Redesigning an antibody Fv against the ribonuclease P protein

The target was the bacterial ribonuclease P protein component: MLAAINRLTSREDFARVTRSPIRSTTHTLVGYLTNEPTLTTPKIGFVVSRAIGGSVTRHRVTRQLRHASKNALHILPQSSMVVVRATKREQDPHNEIPELFTSLNKKASR

The starting Fv, numbered sequentially along each chain, was: VH: QVQLVQSGAEVKKPGASVKVSCKGSGYTSKHYFMHWVRQAPGQRLEWIGEIVSSDGSTKYNQKFKGRVTLTVDISASTAYMELSSLRSEDTAVYYCAREVFRYRELSEIWGQGTLVTVSS VL: DVVMTQSPLSLPVTPGEPASISCRSSQSPVGEEILSWINWYLQKPGQSPQLLIYGASNRFSGVPDRFSGSGSGTDFTLKISRVEAEDVGVYYCMQLNLDSGTFGQGTKVEIK

A model of the two together, with the target as the first chain:
Amino acid sequence: MLAAINRLTSREDFARVTRSPIRSTTHTLVGYLTNEPTLTTPKIGFVVSRAIGGSVTRHRVTRQLRHASKNALHILPQSSMVVVRATKREQDPHNEIPELFTSLNKKASR
Amino acid sequence: QVQLVQSGAEVKKPGASVKVSCKGSGYTSKHYFMHWVRQAPGQRLEWIGEIVSSDGSTKYNQKFKGRVTLTVDISASTAYMELSSLRSEDTAVYYCAREVFRYRELSEIWGQGTLVTVSS
Amino acid sequence: DVVMTQSPLSLPVTPGEPASISCRSSQSPVGEEILSWINWYLQKPGQSPQLLIYGASNRFSGVPDRFSGSGSGTDFTLKISRVEAEDVGVYYCMQLNLDSGTFGQGTKVEIK
């Protein structure tokens, strides 16, 4: 599971990251990234739309995204906050998360 | 100094289109949102949509779907709002507003407004 | 879409007294309330809107500390601790979410 140090938890921080113009889209995911200079390791938050399903389904999807994100942390800039929004059913997080993070890192590095 | 200067007032007939420009200067970031907002005489502010500078992605108020197009010319530092199939109720002052939320600082700058009058 | 409802719509004030404006958002059918971003604007006569409060409670650069914002969920409040003559105009709340932005009806603040 994604470690607590790598979890974005503040409601304010979620809102700020999702207002970032650094964003990218995969088949079922939207990613948002902002630079946070005080961080030494990335923080990642997840938003699973109610359109995807009920609370059991959304909790399962969140766990899957956290697991895939743990395995892809190295792709992200260390001083970053990221939000991953799941917008469609049939996520394939093992393939989509690395793609999403690679795209976000590339846009942040420009 | 960051500034947004909009194109001048326009008078249009019903059924025509209008394209309002919003030229910026003094930008320190190429990554921003440009919002468009209008205000008909005596009415509330009304959000039209937004465009993300970095990838040109847009979101529109459903009220305007099919009639509004937002674009950005990064090299000219200019955003555009085009509204088609104009009606008399589209008479309003149209504003652009540039939003940057970097780290914990918000920058938000508004243009001076552009009056668009739709009449015969 | 989100509907923003302000109260009151007209607010006559005496200079030096406090004022309070409330704003309530409707719920999003997709359950995205936790990502709502609430701004407060003042539009003085003949001017572009000016941002006062962003993210429900943060004062924008240069805004006097007599202005404060609070609230969460669907209920938000702008307070002016001591109204000054220069504070007259129309106040708007605005909700930005992931899909859209919506202004309230406006509250006209005027000296009585």

Nothing here was measured; every structure and every effect on binding was a computed prediction.

The first mutant changed VH F to E at position 33 and F to S at 101. VH F33 had rested against target R19, S20, P21 and R23, and VH F101 against target R16. With these replacements, the predicted complex was far weaker. No reliable binding arrangement emerged. Removing both rings may have cost too much packing, even with an acid added near arginines.

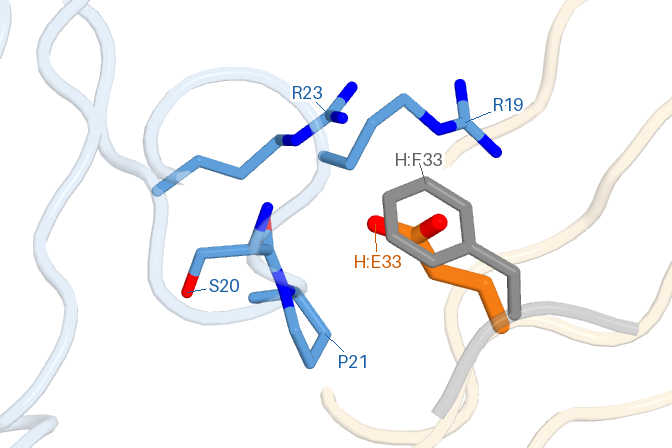
VH F to E at 33, overlaid on the parent's pose by target R19, S20, P21 and R23, with the old side chain gray, the new orange and target residues blue. Here and below, any dashes link polar atoms that lie close in one sampled model; the text goes by what most predictions agree on, which may be fewer bonds.

The next mutant changed VH H to K at position 31 and F to I at 33. VH H31 had touched target P21, I22 and R110, beside the patch under VH F33. Versus the parent, it was predicted to bind better, and it became the new parent. Both new residues met target P21, and VH K31 hydrogen-bonded to the backbone of target K107 and R110. Lysine's reach may have helped while isoleucine preserved nonpolar contact, though neither was tested alone.

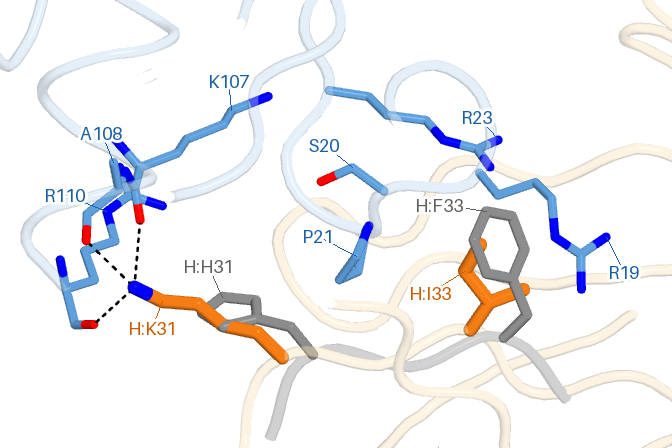
VH H to K at 31 and F to I at 33, near target P21, K107 and R110.

In VL, E went to I at position 32 and L to D at 98. The glutamate had grazed target S49, R50 and R85, while the leucine lay against target T18 and R85. Mutant against parent, then: the mutant was expected to bind more weakly, and was dropped. The Fv sat differently, VL I32 just reaching target V47 and VL D98 just reaching target R85. Losing leucine's packing without gaining a salt bridge was a plausible cause.

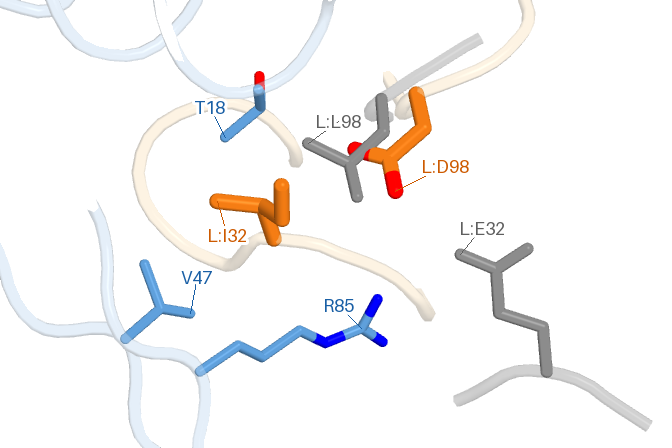
VL E to I at 32 and L to D at 98, with the parent overlaid on the mutant's pose by target T18, V47 and R85.

Another VL mutant changed G to R at position 31 and E to R at 32, both previously at the edge of target R50. With the arginines introduced, predicted binding was about the same, so the parent stayed. VL R31 leaned on target R50 despite their like charges, VL R32 found no lasting partner, and VH E50 gained a salt bridge to target R19. Gains and repulsion may have cancelled.

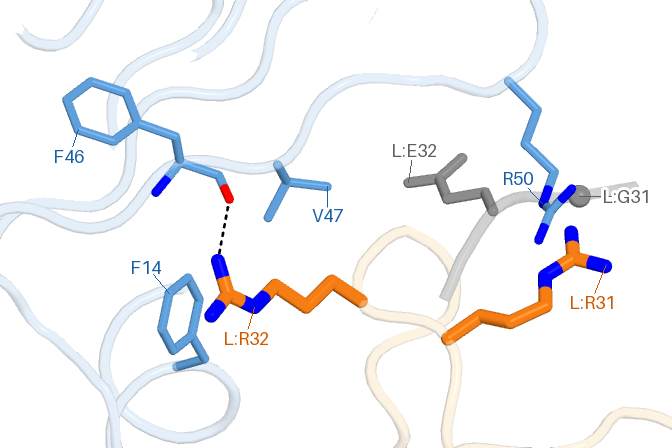
VL G to R at 31 and E to R at 32, with the parent overlaid on the mutant's pose by target F14, V47 and R50.

Next came VH E to W at position 99, VH R to W at 104 and VL L to Q at 98. The glutamate had formed a salt bridge with target R19, the arginine had pressed against target R16, and the leucine against target T18 and R85. Versus the parent, this mutant was predicted to bind far worse and was discarded. It could not be placed with confidence; the bulky tryptophans may have crowded the interface.

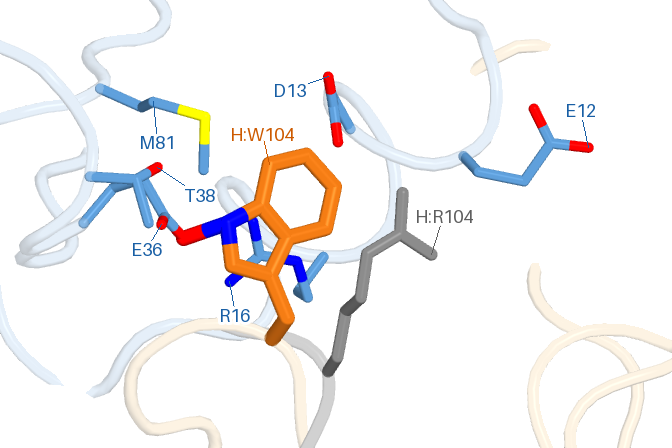
VH R to W at 104, near target E12, D13 and R16.

Aspartates were then introduced: VH F to D at position 101, VL G to D at 31 and VL L to D at 96. The phenylalanine had contacted target R16 and R19, the glycine had brushed target R50, and the leucine had lain against target R19. Set beside the parent, the mutant had far weaker predicted binding and was left behind. Its contacts were uncertain. Arginine has a hydrocarbon stem as well as a charge, so stripping away its nonpolar neighbours may have hurt.

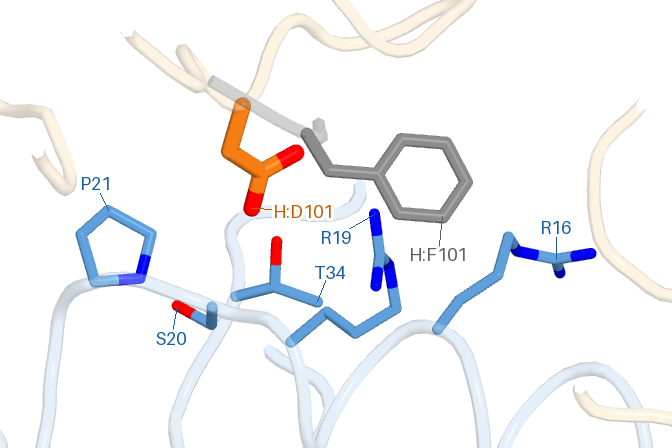
VH F to D at 101, overlaid on the parent's pose by target R16 and R19.

A VH mutant combined Y to I at position 32, E to Y at 50 and R to D at 104. The old residues had, respectively, skimmed target P21, formed a salt bridge with target R23 and leaned on target R16. Once these replacements were made, the modelled complex was far weaker, and the parent remained. VH I32 still skimmed P21, VH Y50 offered R23 only a hydrogen bond, and VH D104 scarcely reached R16. VH K31 also lost its bond to the target K107 backbone. These losses probably outweighed any relief of repulsion.

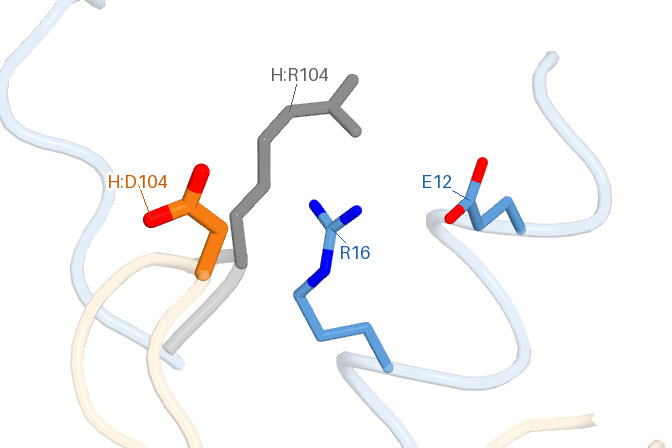
VH R to D at 104, near target E12 and R16.

The following mutant changed VH V to S at position 52 and VL V to D at 30. The VH valine had sat against target P21 and R23; the VL valine had no consistent contact. Versus the parent, it was computed to bind better and was carried forward. VH S52 kept touching target P21 and hydrogen-bonded to its backbone, VL D30 lightly met target R50, and VH K59 no longer lay near the like charge of target R85. The new hydrogen bond and the added negative charge could each have contributed.

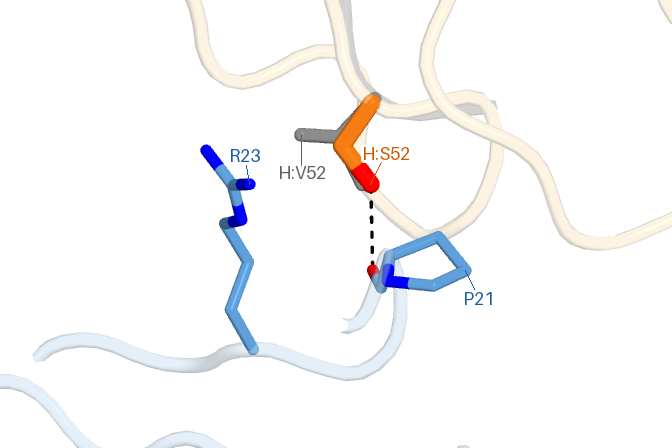
VH V to S at 52, near target P21 and R23.

Then came VH E to W at position 50, VH K to E at 59 and VL N to R at 58. VH E50 had formed salt bridges with target R19 and R23, VH K59 lay near those same arginines, and VL N58 grazed target E12. Mutant against parent: the mutant was predicted to bind far more weakly and was dropped. VH W50 rested on target R23, VH E59 found no stable partner, and VL R58 paired with target E12. That new salt bridge apparently could not offset those lost.

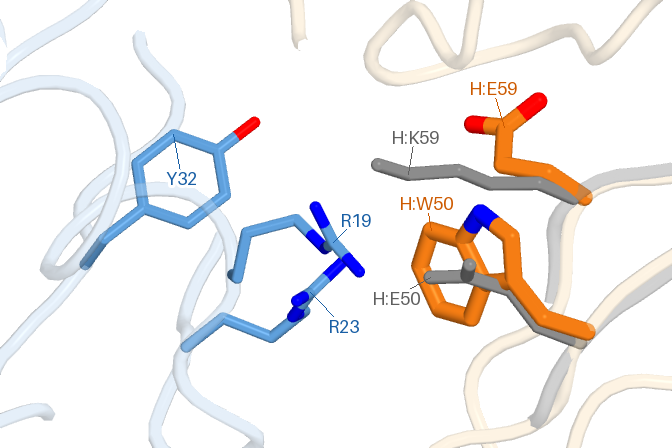
VH E to W at 50 and K to E at 59, near target R19, R23 and Y32.

In VH, I went to Y at position 33 and D to W at 55. The isoleucine had touched target P21, and the aspartate had formed a salt bridge with target K107. With these replacements, the predicted complex was far weaker, so the parent stayed. No dependable placement was found. Added bulk, the missing charge pair or both might have been responsible.

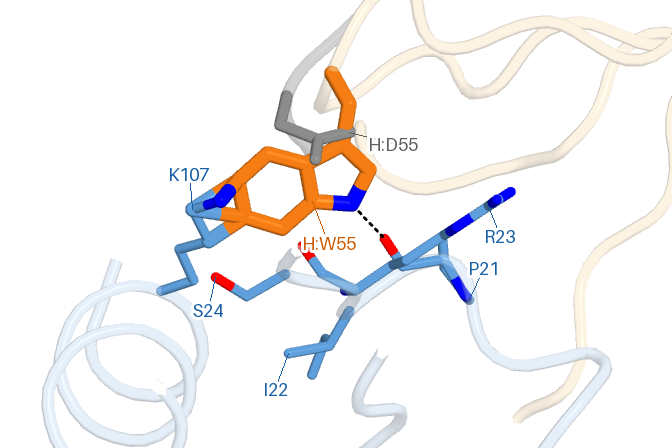
VH D to W at 55, near target P21, R23 and K107.

Another VH mutant changed S to K at positions 52 and 54 and S to R at 57. VH S52 had bonded to the target P21 backbone, VH S54 had brushed target P21, I22, R23 and K107, and VH S57 had just reached target R23. Versus the parent, it was expected to bind far worse and was discarded. Its binding geometry remained unresolved, but long cationic side chains probably suited this close, basic patch poorly.

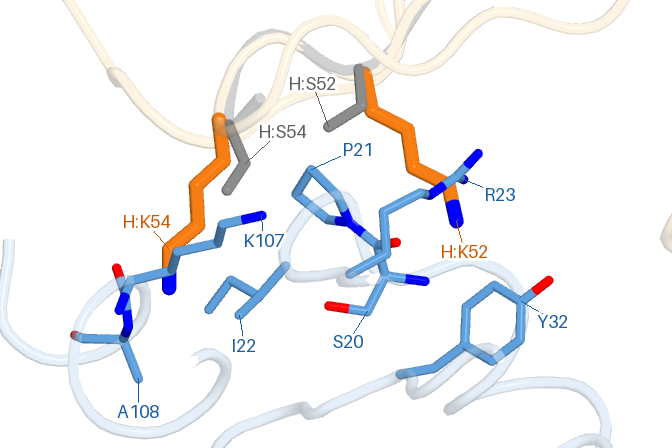
VH S to K at 52 and 54, overlaid on the parent's pose by target P21, R23 and K107.

The next mutant joined VH S to T at position 54 with VL P to V at 29 and G to D at 31. The serine had made glancing contacts around target P21 and K107, and both VL residues with target R50. Compared with the parent, the mutant was modelled as binding more tightly and took its place. VH T54 nestled against target P21 and I22 and hydrogen-bonded to the P21 backbone. The VL V29 backbone bonded to target R11, while VL D31 and E33 formed salt bridges with target R50. Closer packing and better charge matching may have shared the credit.

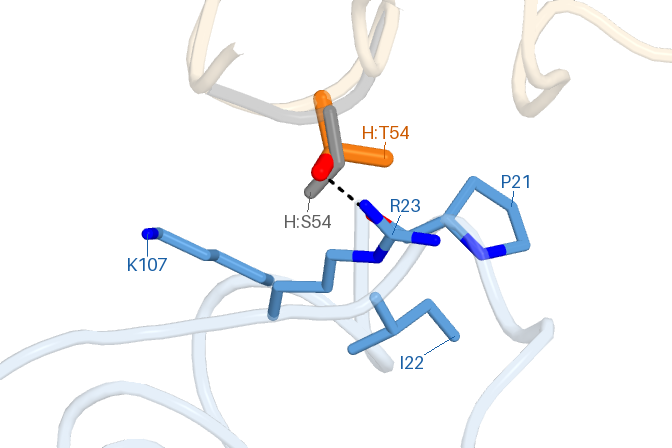
VH S to T at 54, near target P21, I22 and K107.

Next were VH E to Q at position 99, VH F to Q at 101 and VL L to I at 35. The glutamate had paired with target R19, the phenylalanine had covered target R16 and R19, and the leucine target F14 and V47. With these introduced, predicted binding was essentially unchanged, and the parent was kept. VH Q99 only grazed R19, VH Q101 still met R16, and VL I35 added target A15. New hydrogen bonds from VH T54 to target R110 and VH S57 to target R23 may have compensated for the lost salt bridge.

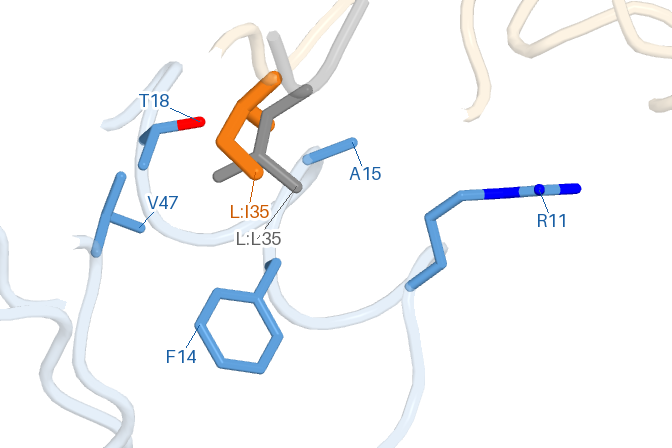
VL L to I at 35, near target F14, A15 and V47.

A further mutant changed VH S to T at position 107, VL E to P at 32 and VL D to F at 99. The serine had no persistent target contact, the glutamate skimmed target V47, and the aspartate formed a salt bridge with target R85. Versus the parent, it was predicted to bind better and was adopted. The new residues touched the target faintly or not at all, which did not explain the gain. The effect may have been indirect, since VH K31 now met target A108, VL D30 target R11, and VL L35 target T18.

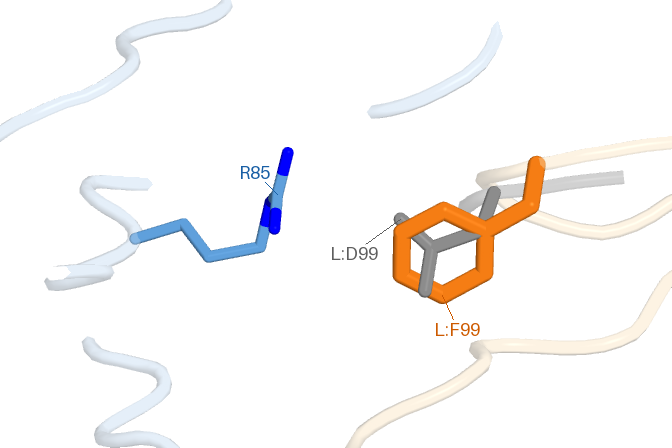
VL D to F at 99, near target R85.

That mutant was the best overall, predicted to bind far better than the starting Fv: VH: QVQLVQSGAEVKKPGASVKVSCKGSGYTSKKYIMHWVRQAPGQRLEWIGEISSTDGSTKYNQKFKGRVTLTVDISASTAYMELSSLRSEDTAVYYCAREVFRYRELTEIWGQGTLVTVSS VL: DVVMTQSPLSLPVTPGEPASISCRSSQSVDDPEILSWINWYLQKPGQSPQLLIYGASNRFSGVPDRFSGSGSGTDFTLKISRVEAEDVGVYYCMQLNLFSGTFGQGTKVEIK

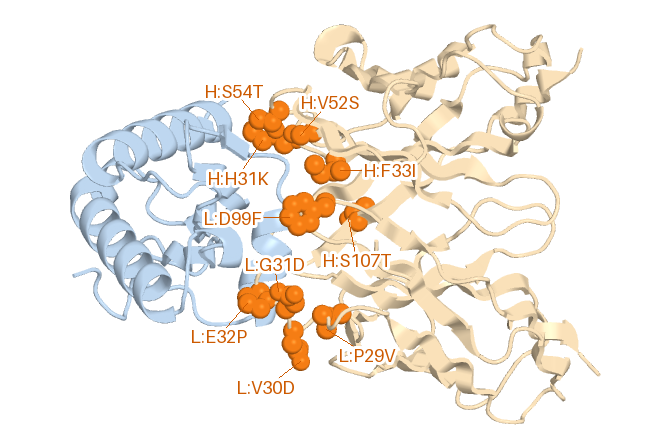
The whole final complex, with the target pale blue, the binder pale orange and side chains differing from the start as orange spheres.

Against this basic target, the predictions favored well-placed acids: VH E50 for target R19 and R23, VH D55 for target K107, VL D30 for target R11, and VL D31 and E33 for target R50. Around target P21 they favored nonpolar isoleucine at VH 33 and small hydroxyl side chains at VH 52 and 54, with VH K31 reaching the target R110 backbone. They also favored keeping nonpolar VL L35, W37 and L98 against the target helix spanning F14 to T18. Not every salt bridge appeared essential, as those from VH 99 and VL 99 could be given up alongside other replacements.

The predictions disfavored mutants with aromatics replacing the acids at VH 50, 55 or 99, positive charges across VH 52, 54 and 57, or acids replacing packing residues at VH 33, VH 101, VL 96 or VL 98. Because replacements always came in groups, each preference remained an inference.